# Mutating a minibinder against indolethylamine N-methyltransferase-like isoform X7

The target was indolethylamine N-methyltransferase-like isoform X7 from Hyla sarda.

Target sequence (possibly one domain): MRTISSDSGGVITNGHIKGRTLLQFNPGPAPYKLLVCCDFFEEINVLEFNEENSKELRKWLKKDPGALDWTRASQYACTLEGKSNGWIEKEEQLRERIKRVIDCDLTADPLVTPGTLPPVDCILSIGGLESIINDQDNFRKNLGKMAALLKVGGHVAFFGAINGKSYKVGEHLVPCFGYNEGFLKAALRDTGFVIESLERRPGVDISDYIIYDSFVYVRARKVRET

Starting binder: NKRLRKDLVRLYVMPGRLAEKAAENPGDPKLRIRFQSQVNFFVDDLFVLYGSDDEDDVEAILDFLKENMPELAEAFEEVYKRRR

Backbone model:
Amino acid sequence: MRTISSDSGGVITNGHIKGRTLLQFNPGPAPYKLLVCCDFFEEINVLEFNEENSKELRKWLKKDPGALDWTRASQYACTLEGKSNGWIEKEEQLRERIKRVIDCDLTADPLVTPGTLPPVDCILSIGGLESIINDQDNFRKNLGKMAALLKVGGHVAFFGAINGKSYKVGEHLVPCFGYNEGFLKAALRDTGFVIESLERRPGVDISDYIIYDSFVYVRARKVRET
Amino acid sequence: NKRLRKDLVRLYVMPGRLAEKAAENPGDPKLRIRFQSQVNFFVDDLFVLYGSDDEDDVEAILDFLKENMPELAEAFEEVYKRRR
Repeated sequence: MRTISSDSGGVITNGHIKGRTLLQFNPGPAPYKLLVCCDFFEEINVLEFNEENSKELRKWLKKDPGALDWTRASQYACTLEGKSNGWIEKEEQLRERIKRVIDCDLTADPLVTPGTLPPVDCILSIGGLESIINDQDNFRKNLGKMAALLKVGGHVAFFGAINGKSYKVGEHLVPCFGYNEGFLKAALRDTGFVIESLERRPGVDISDYIIYDSFVYVRARKVRET
Repeated sequence: NKRLRKDLVRLYVMPGRLAEKAAENPGDPKLRIRFQSQVNFFVDDLFVLYGSDDEDDVEAILDFLKENMPELAEAFEEVYKRRR
């Protein structure tokens, strides 16, 4: 089964997305999702909504011995690019390219204090947007907040899951907002995007604990402010 | 694989602690959203890690899931069998 992270490299590498600056939207604690982006962007910015995530990422950036060890993920990502022996160099390149790690308040509007981050050329969201929403109105509102960080003419590479399922963690049930392709298209278009590419890949459907019905991969260009 | 198990515990504790705080503070939507976000990151990162060819890593992940998220463990085991 292919993962969202393994498929994101193709969207970035196919030559349709260009620019100098990238923002990764709410990636969580893991840096490996950005390894391929070093070939295409001189400046990488990371936006986090949980300070424990940014704390872990900062530990990794400075090679703190207590940092989470993402070696296996970095090796895997480099193997997908045909460069399994180059993962150390790739991690160092990523450490050089990450210029900002920004802590955000989920309820803030705007998400980033004006003047802190200039609008970027590209936004990468690998599950980052849907991870912070639980209904259709919240999805649209937060999509708009994310879009405000992007230059007109810039691109979003959005990677998500169709009809996500709830999970149990210990004794707690995590509710999930499921959305379909039609909703996603409408939300993007209403927010000022033209969809240049949308692909679906089958997920795994195993009983009540399926991970995804399908993956969705979108490249969209921002054509207007909203 | 002692280091991987320690890191899995740290990654799992993050959503677990947020779940407890969210249950204690039901009127605070920020805690619920942070909890949901951390679970999604944990699951996504586990799927990247199962792409490893190291059988000890996969076994460590599955052992951890069986103890802490048994419903998800079955799904990961099925995916792993199909890839191998």

All structures and effects here were computed by a prediction model, not measured, and real binding may differ.

## Helix 2 and its flanking helices

Round 1 applied Phe41Trp + Asp57His + Glu78Leu to the starting binder, the first template. Phe41 had rested on the target's Asn26–Pro29 loop, Asp57 had paired with its Arg72, and Glu78 had touched its Ile206. Predicted affinity was lower. The variant could not be placed reliably, which left the cause open.

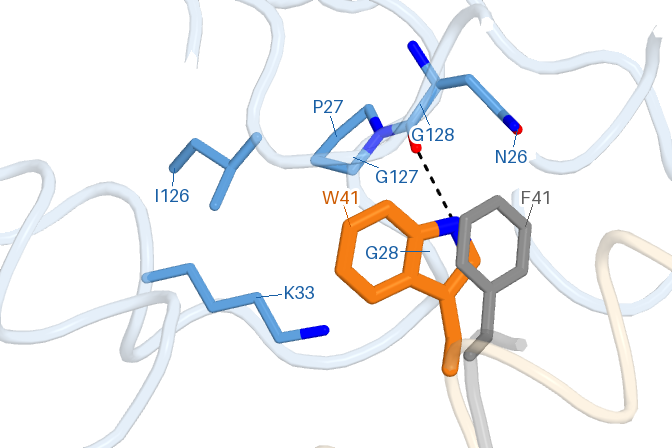
Phe41Trp (old side chain gray, new orange) near target Asn26, Pro27 and Gly28 (blue). Each close-up shows one of several predicted models, with close polar atoms joined by dashes; the text goes by what most predictions agree on, which may be fewer bonds.

Round 2 tried Arg3Lys + Gln36Leu + Phe41Asn. Arg3 had hydrogen-bonded to the target's Ala67 backbone, Gln36 had grazed its Ser131 region, and Phe41 had covered the Asn26 loop. Predicted binding was essentially unchanged, so the template stayed. Lys3 met target Asp69, Leu36 met target Tyr167 and Cys176, and Asn41 hydrogen-bonded to the target's Lys33 and Asn26 backbone. These contacts may have offset the lost aromatic packing.

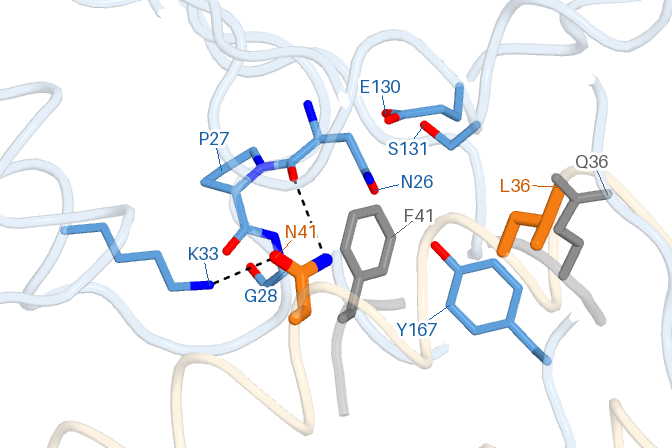
Phe41Asn and Gln36Leu with target Asn26, Lys33 and Tyr167.

Round 3 combined Asp44Gln + Tyr50Asp + Glu78Ile. Asp44 had brushed target Ile4 and Lys33, Tyr50 had no consistent partner, and Glu78 had leaned on target Ile206. The predicted effect was negative, with no dependable pose to explain it.

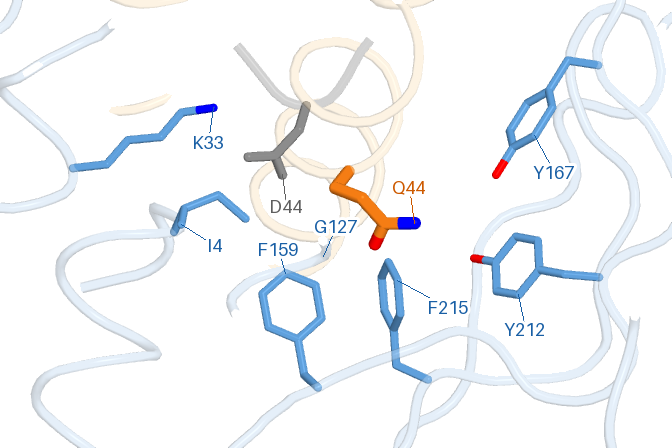
Asp44Gln near target Ile4, Lys33 and Phe159.

In round 4, Leu11Lys + Arg32Lys + Phe47Arg replaced side chains that had, respectively, packed against target Leu68 and Trp70, grazed Asn134, and touched Met1. The variant scored below the template. Its placement was uncertain, but putting charges at two hydrophobic contacts was a plausible cost.

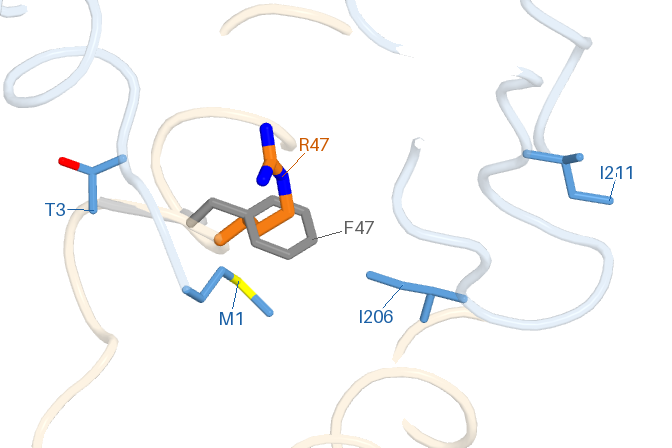
Phe47Arg near target Met1, Thr3 and Ile206.

Round 5 paired Arg32Lys + Ala75His. Arg32 had only skimmed target Asn134, and Ala75 target Ile206 and Tyr209. The pair was predicted to impair binding. No clear pose emerged, so crowding by the larger histidine was only a guess.

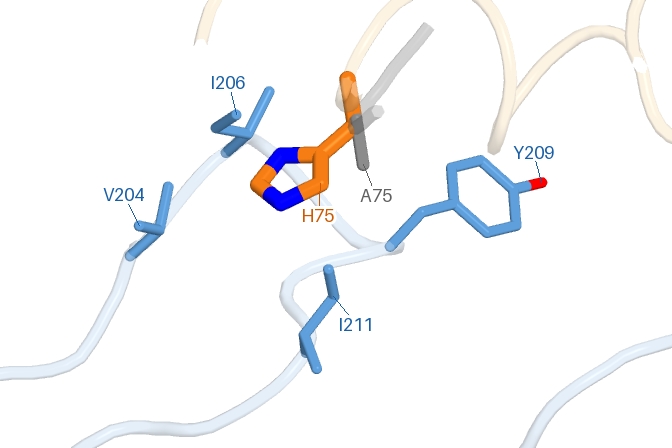
Ala75His, overlaid on the template's pose, near target Ile206 and Tyr209.

Round 6 tested Leu4Val + Phe41Glu + Asp57Glu. Leu4 had no steady contact, while Phe41 and Asp57 had engaged the target's Asn26 loop and Arg72. These mutations were expected to hurt. The pose was unresolved, though burying a carboxylate against that loop could have been costly.

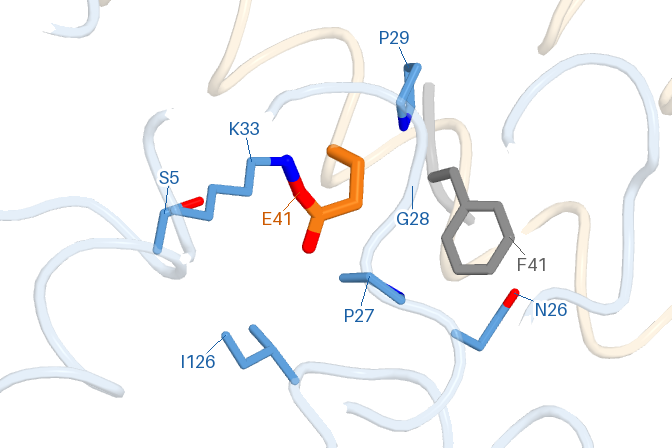
Phe41Glu beside target Asn26–Pro29 and Lys33.

Round 7 brought Ser37Tyr + Phe41Met + Arg82Tyr. Ser37 had sat against target Ser131, Phe41 against the Asn26 loop, and Arg82 loosely beside target Val204. Predicted affinity fell, and the model found no trustworthy pose. Tyrosine may have been too large for the serine's space.

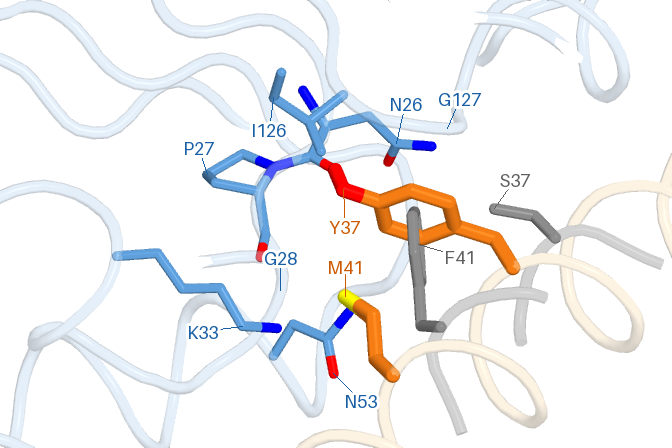
Phe41Met and Ser37Tyr with target Asn26, Gly28 and Asn53.

Round 8 was Asp45Asn + Glu71Leu + Val79Ala. Asp45 had hydrogen-bonded to target Tyr32 and touched Trp70, Glu71 had contacted target Lys168, and Val79 had grazed target Val204 and Ile206. The predicted effect was negative. Losing the acidic groups may have mattered, but the geometry was too uncertain to tell.

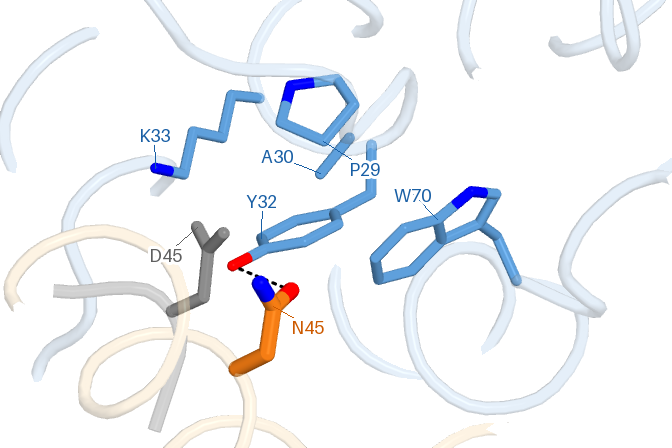
Asp45Asn among target Tyr32, Lys33 and Trp70.

## The target's Tyr167–Pro175 segment and Arg72 helix

Round 9 introduced Arg32Lys + Val39Leu + Gly51Leu. Arg32 had skimmed target Asn134, Val39 had packed against target Tyr167 and Val174, and Gly51 had no regular partner. Predicted affinity was much higher, and this became the template.

Leu39 now lay against target Val169 and Val174, Leu51 reached target Tyr76, and Lys32 merely brushed target Pro175. Binder Ser37 gained a hydrogen bond to target Ser131, while Phe47 and Ser52 picked up target Thr3 and Arg72. Added hydrophobic surface may have seated helix 2 better, although no mutation was tested alone.

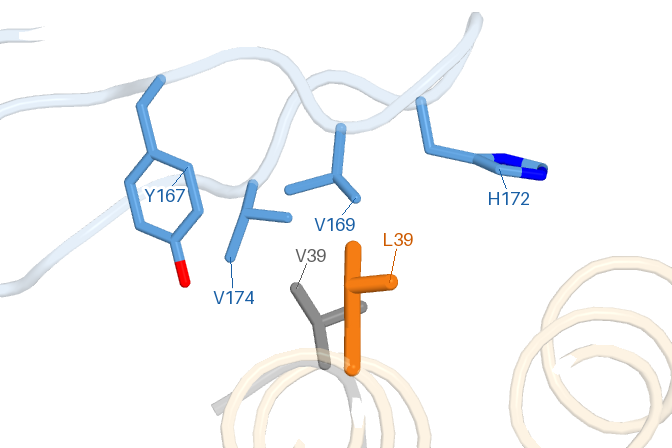
Val39Leu with target Tyr167, Val169 and Val174.

Round 10 tried Asp45Asn + Ser52Gly + Val79Glu. In this template, Asp45 had a salt bridge to target Lys33 besides its Tyr32 and Trp70 contacts. Ser52 had touched target Arg72, and Val79 target Met1 and Ile206. The variant scored far below the template and lacked a reliable pose. A lost salt bridge, a floppier helix and a charge beside nonpolar residues were all possible causes.

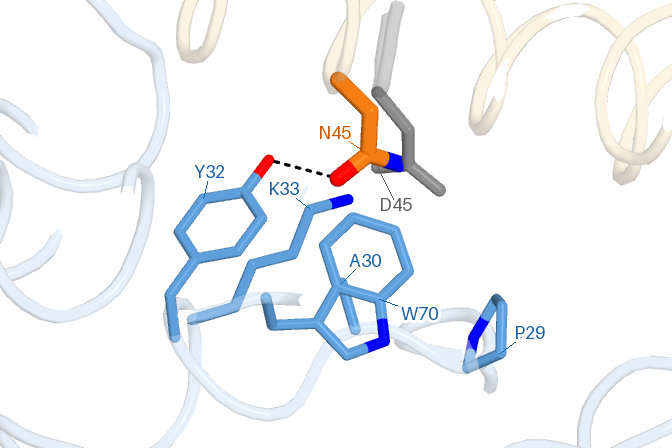
Asp45Asn beside target Tyr32, Lys33 and Trp70.

Round 11 tested Ala19Glu + Glu78Arg + Lys81Arg. Ala19 had rested on target His172, Glu78 had grazed target Ser207, and Lys81 had no lasting contact. The set was predicted to improve binding and was carried forward. Glu19 kept the His172 packing and added a hydrogen bond, Arg78 brushed target Ser207 and Asp208, and Arg81 stayed free. Better polar complementarity perhaps outweighed binder Gln36 losing its bond to the target's Ile133 backbone.

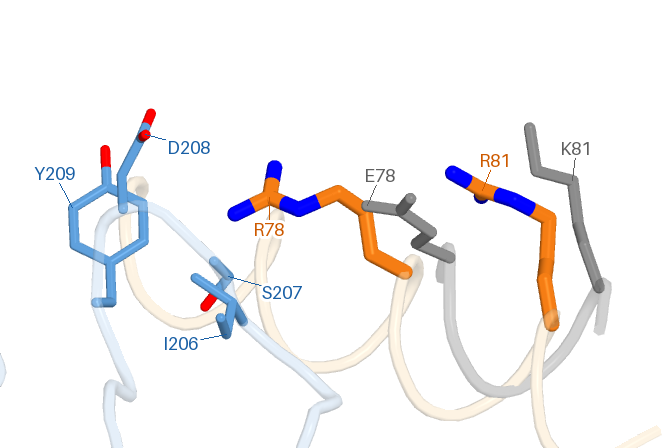
Glu78Arg and Lys81Arg with target Ser207 and Asp208.

Round 12 made Glu19His + Gln36Asp + Gln38Asn. Glu19 had bonded to target His172, Gln36 had touched target Pro175, and Gln38 had hydrogen-bonded to target Asn50 and Asn53. The predicted effect was strongly negative. No pose was convincing, but the shorter side chains at 36 and 38 might have fallen out of reach.

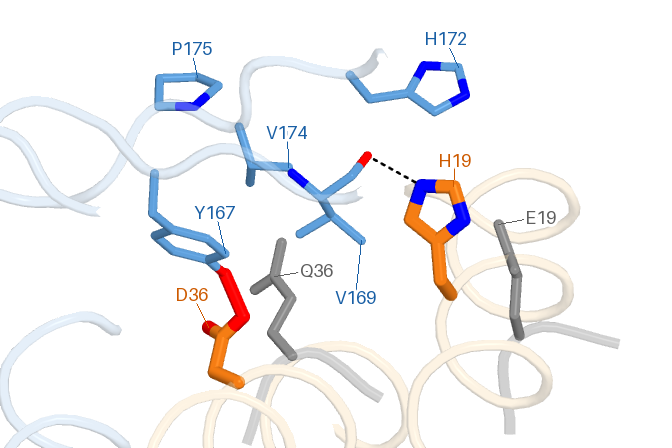
Gln36Asp and Glu19His with target His172 and Pro175.

## Helix 1 and the target's Gly66–Trp70 loop

Round 13 combined Arg10Ala + Leu11Gln + Arg82Lys. Arg10, though near the target's like-charged Lys59, had paired with its Glu56, bonded to its Gly66 backbone and touched Leu68. Leu11 had covered target Leu68 and Trp70, and Arg82 had skimmed target Asp205 and Ile206. Predicted affinity dropped sharply. The pose was uncertain, plausibly because helix 1 lost both polar and nonpolar anchors.

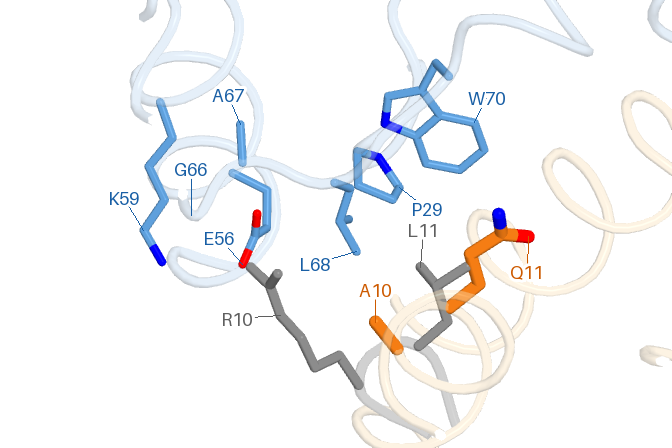
Arg10Ala and Leu11Gln, overlaid on the template's pose, with target Glu56, Leu68 and Trp70.

In round 14, Arg10Asp + Glu71Val + Arg78Met changed the same Arg10, plus Glu71, which had leaned on target Tyr209, and Arg78, which had grazed target Asp208. This was expected to hurt badly. Aspartate could have repelled target Glu56, but there was no reliable pose to check.

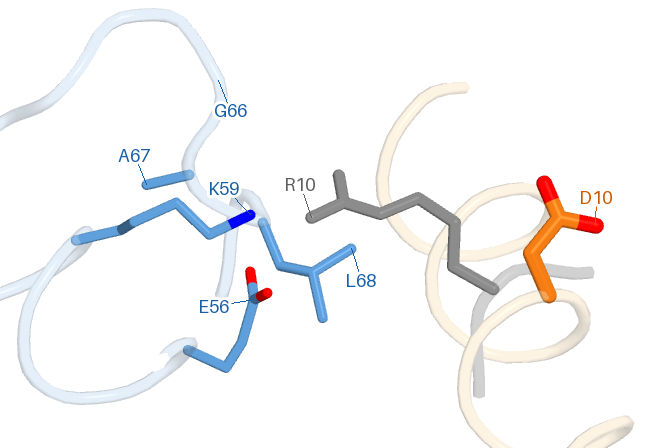
Arg10Asp near target Glu56, Lys59 and Leu68.

## The middle of helix 2

Round 15 was Glu19Lys + Leu39Ile + Asp45His. Glu19 had bonded to target His172, Leu39 had contacted target Val169, His172 and Val174, and Asp45 had engaged target Tyr32, Lys33 and Trp70. Predicted affinity was far lower. In a shifted pose, Lys19 scarcely reached His172, Ile39 lost Val169, and His45 kept only Trp70. Binder Arg10 and Leu11 also lost packing, suggesting a disturbance across the interface.

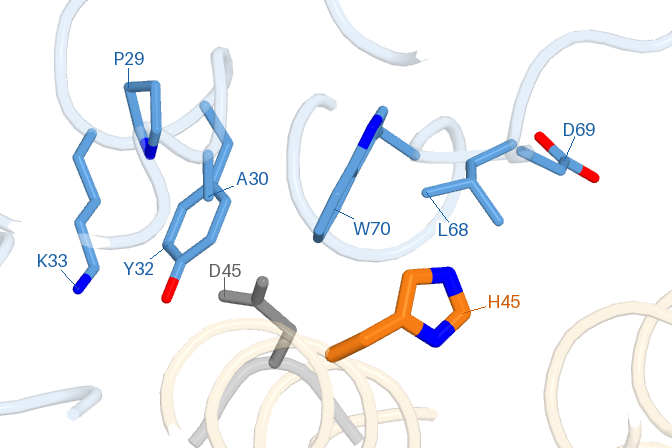
Asp45His with target Tyr32, Lys33 and Trp70.

Round 16 paired Arg3Lys + Asn40Phe. Arg3 had bonded to the target's Ala67 backbone and touched its Asp69, and Asn40 had hydrogen-bonded to target Tyr167. The predicted effect was positive, and both mutations entered the template. Lys3 kept arginine's contacts, while Phe40 nestled among target Ile4, Gly127, Ser131 and Phe159. Binder Gln36 regained its bond to target Ile133, and Phe41 reached target Gly127. Filling a partly hydrophobic pocket plausibly outweighed the lost Tyr167 bond, though Asn40Phe was never tested alone.

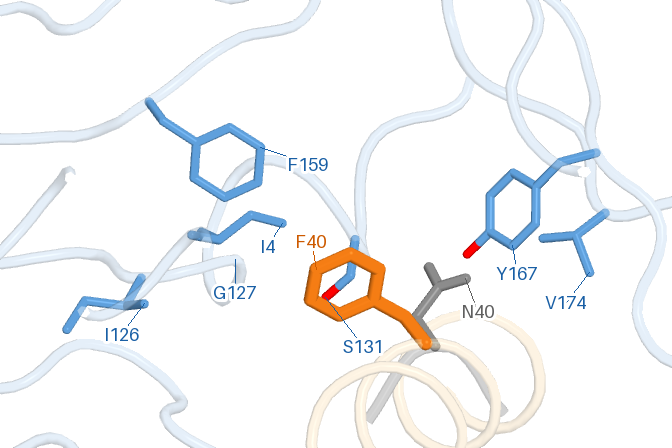
Asn40Phe with target Ile4, Gly127, Ser131 and Phe159.

Round 17 tried Asp44Glu + Asp57Glu + Val79Glu. Asp44 had brushed target Ile4, Tyr32 and Lys33, Asp57 had paired with target Arg72, and Val79 had touched target Asp205. The variant scored far below the template. Glu44 gained target Ile4 and a Lys33 salt bridge, and Glu57 kept its bridge, but Glu79 hardly reached Asp205. Binder Lys3, Met14 and Phe40 lost target Asp69, Glu52 and Ile4, respectively. Glu44 may have crowded Phe40, or Glu79 may have repelled Asp205.

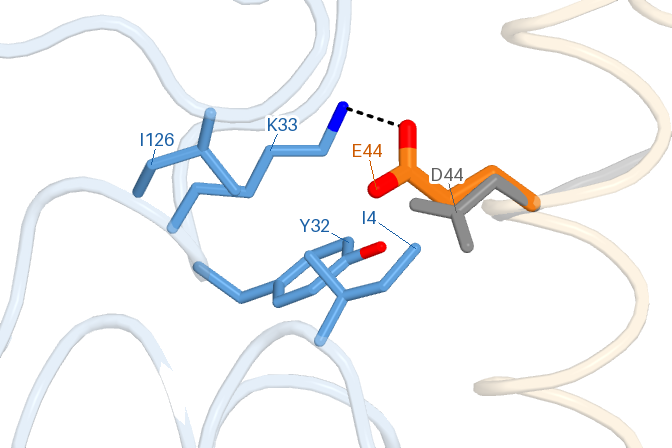
Asp44Glu near target Ile4, Tyr32 and Lys33.

## The whole interface

The best design came from round 16, with predicted affinity far above the start. It carried Arg3Lys + Ala19Glu + Arg32Lys + Val39Leu + Asn40Phe + Gly51Leu + Glu78Arg + Lys81Arg.

Final binder: NKKLRKDLVRLYVMPGRLEEKAAENPGDPKLKIRFQSQLFFFVDDLFVLYLSDDEDDVEAILDFLKENMPELAEAFERVYRRRR

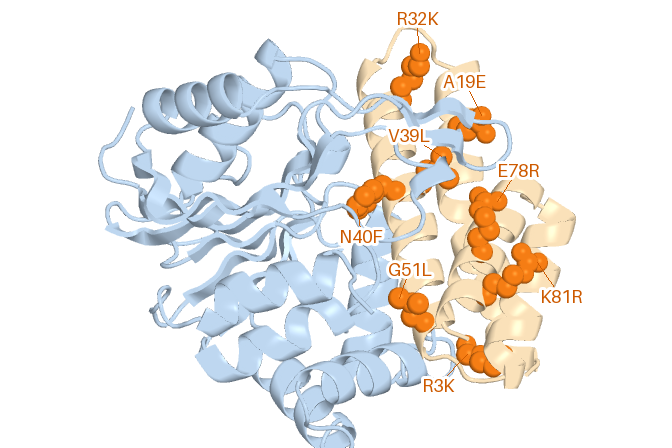
The final complex, with the target pale blue, the binder pale orange and mutated side chains as orange spheres.

The predictions favored a design with substantial hydrophobic side chains along helix 2: Leu39 on target Val169, Phe40 by target Ile4 and Phe159, and Leu51 on target Tyr76. Around them, they favored a small Ser37 at target Ser131, Gln38 bonding to target Asn50 and Asn53, and acidic Asp45 at target Tyr32 and Lys33. Phe41 covered the target's Asn26 loop, although asparagine was tolerated in one combination.

On helix 1, the preferred pattern was basic Arg10 at target Glu56, nonpolar Leu11 on target Leu68 and Trp70, and Glu19 bonding to target His172. Elsewhere, the final model matched binder Asp54 and Asp57 with target Arg72, and binder Glu71, Arg78 and Arg82 with target Lys168, Asp208 and Asp205, respectively.

The predictions disfavored variants that replaced Arg10 or Asp45, made Leu11 polar, or put glutamate at binder position 79, and an extra salt bridge did not guarantee a predicted gain. Since every round combined mutations, these single-position preferences remained inferences.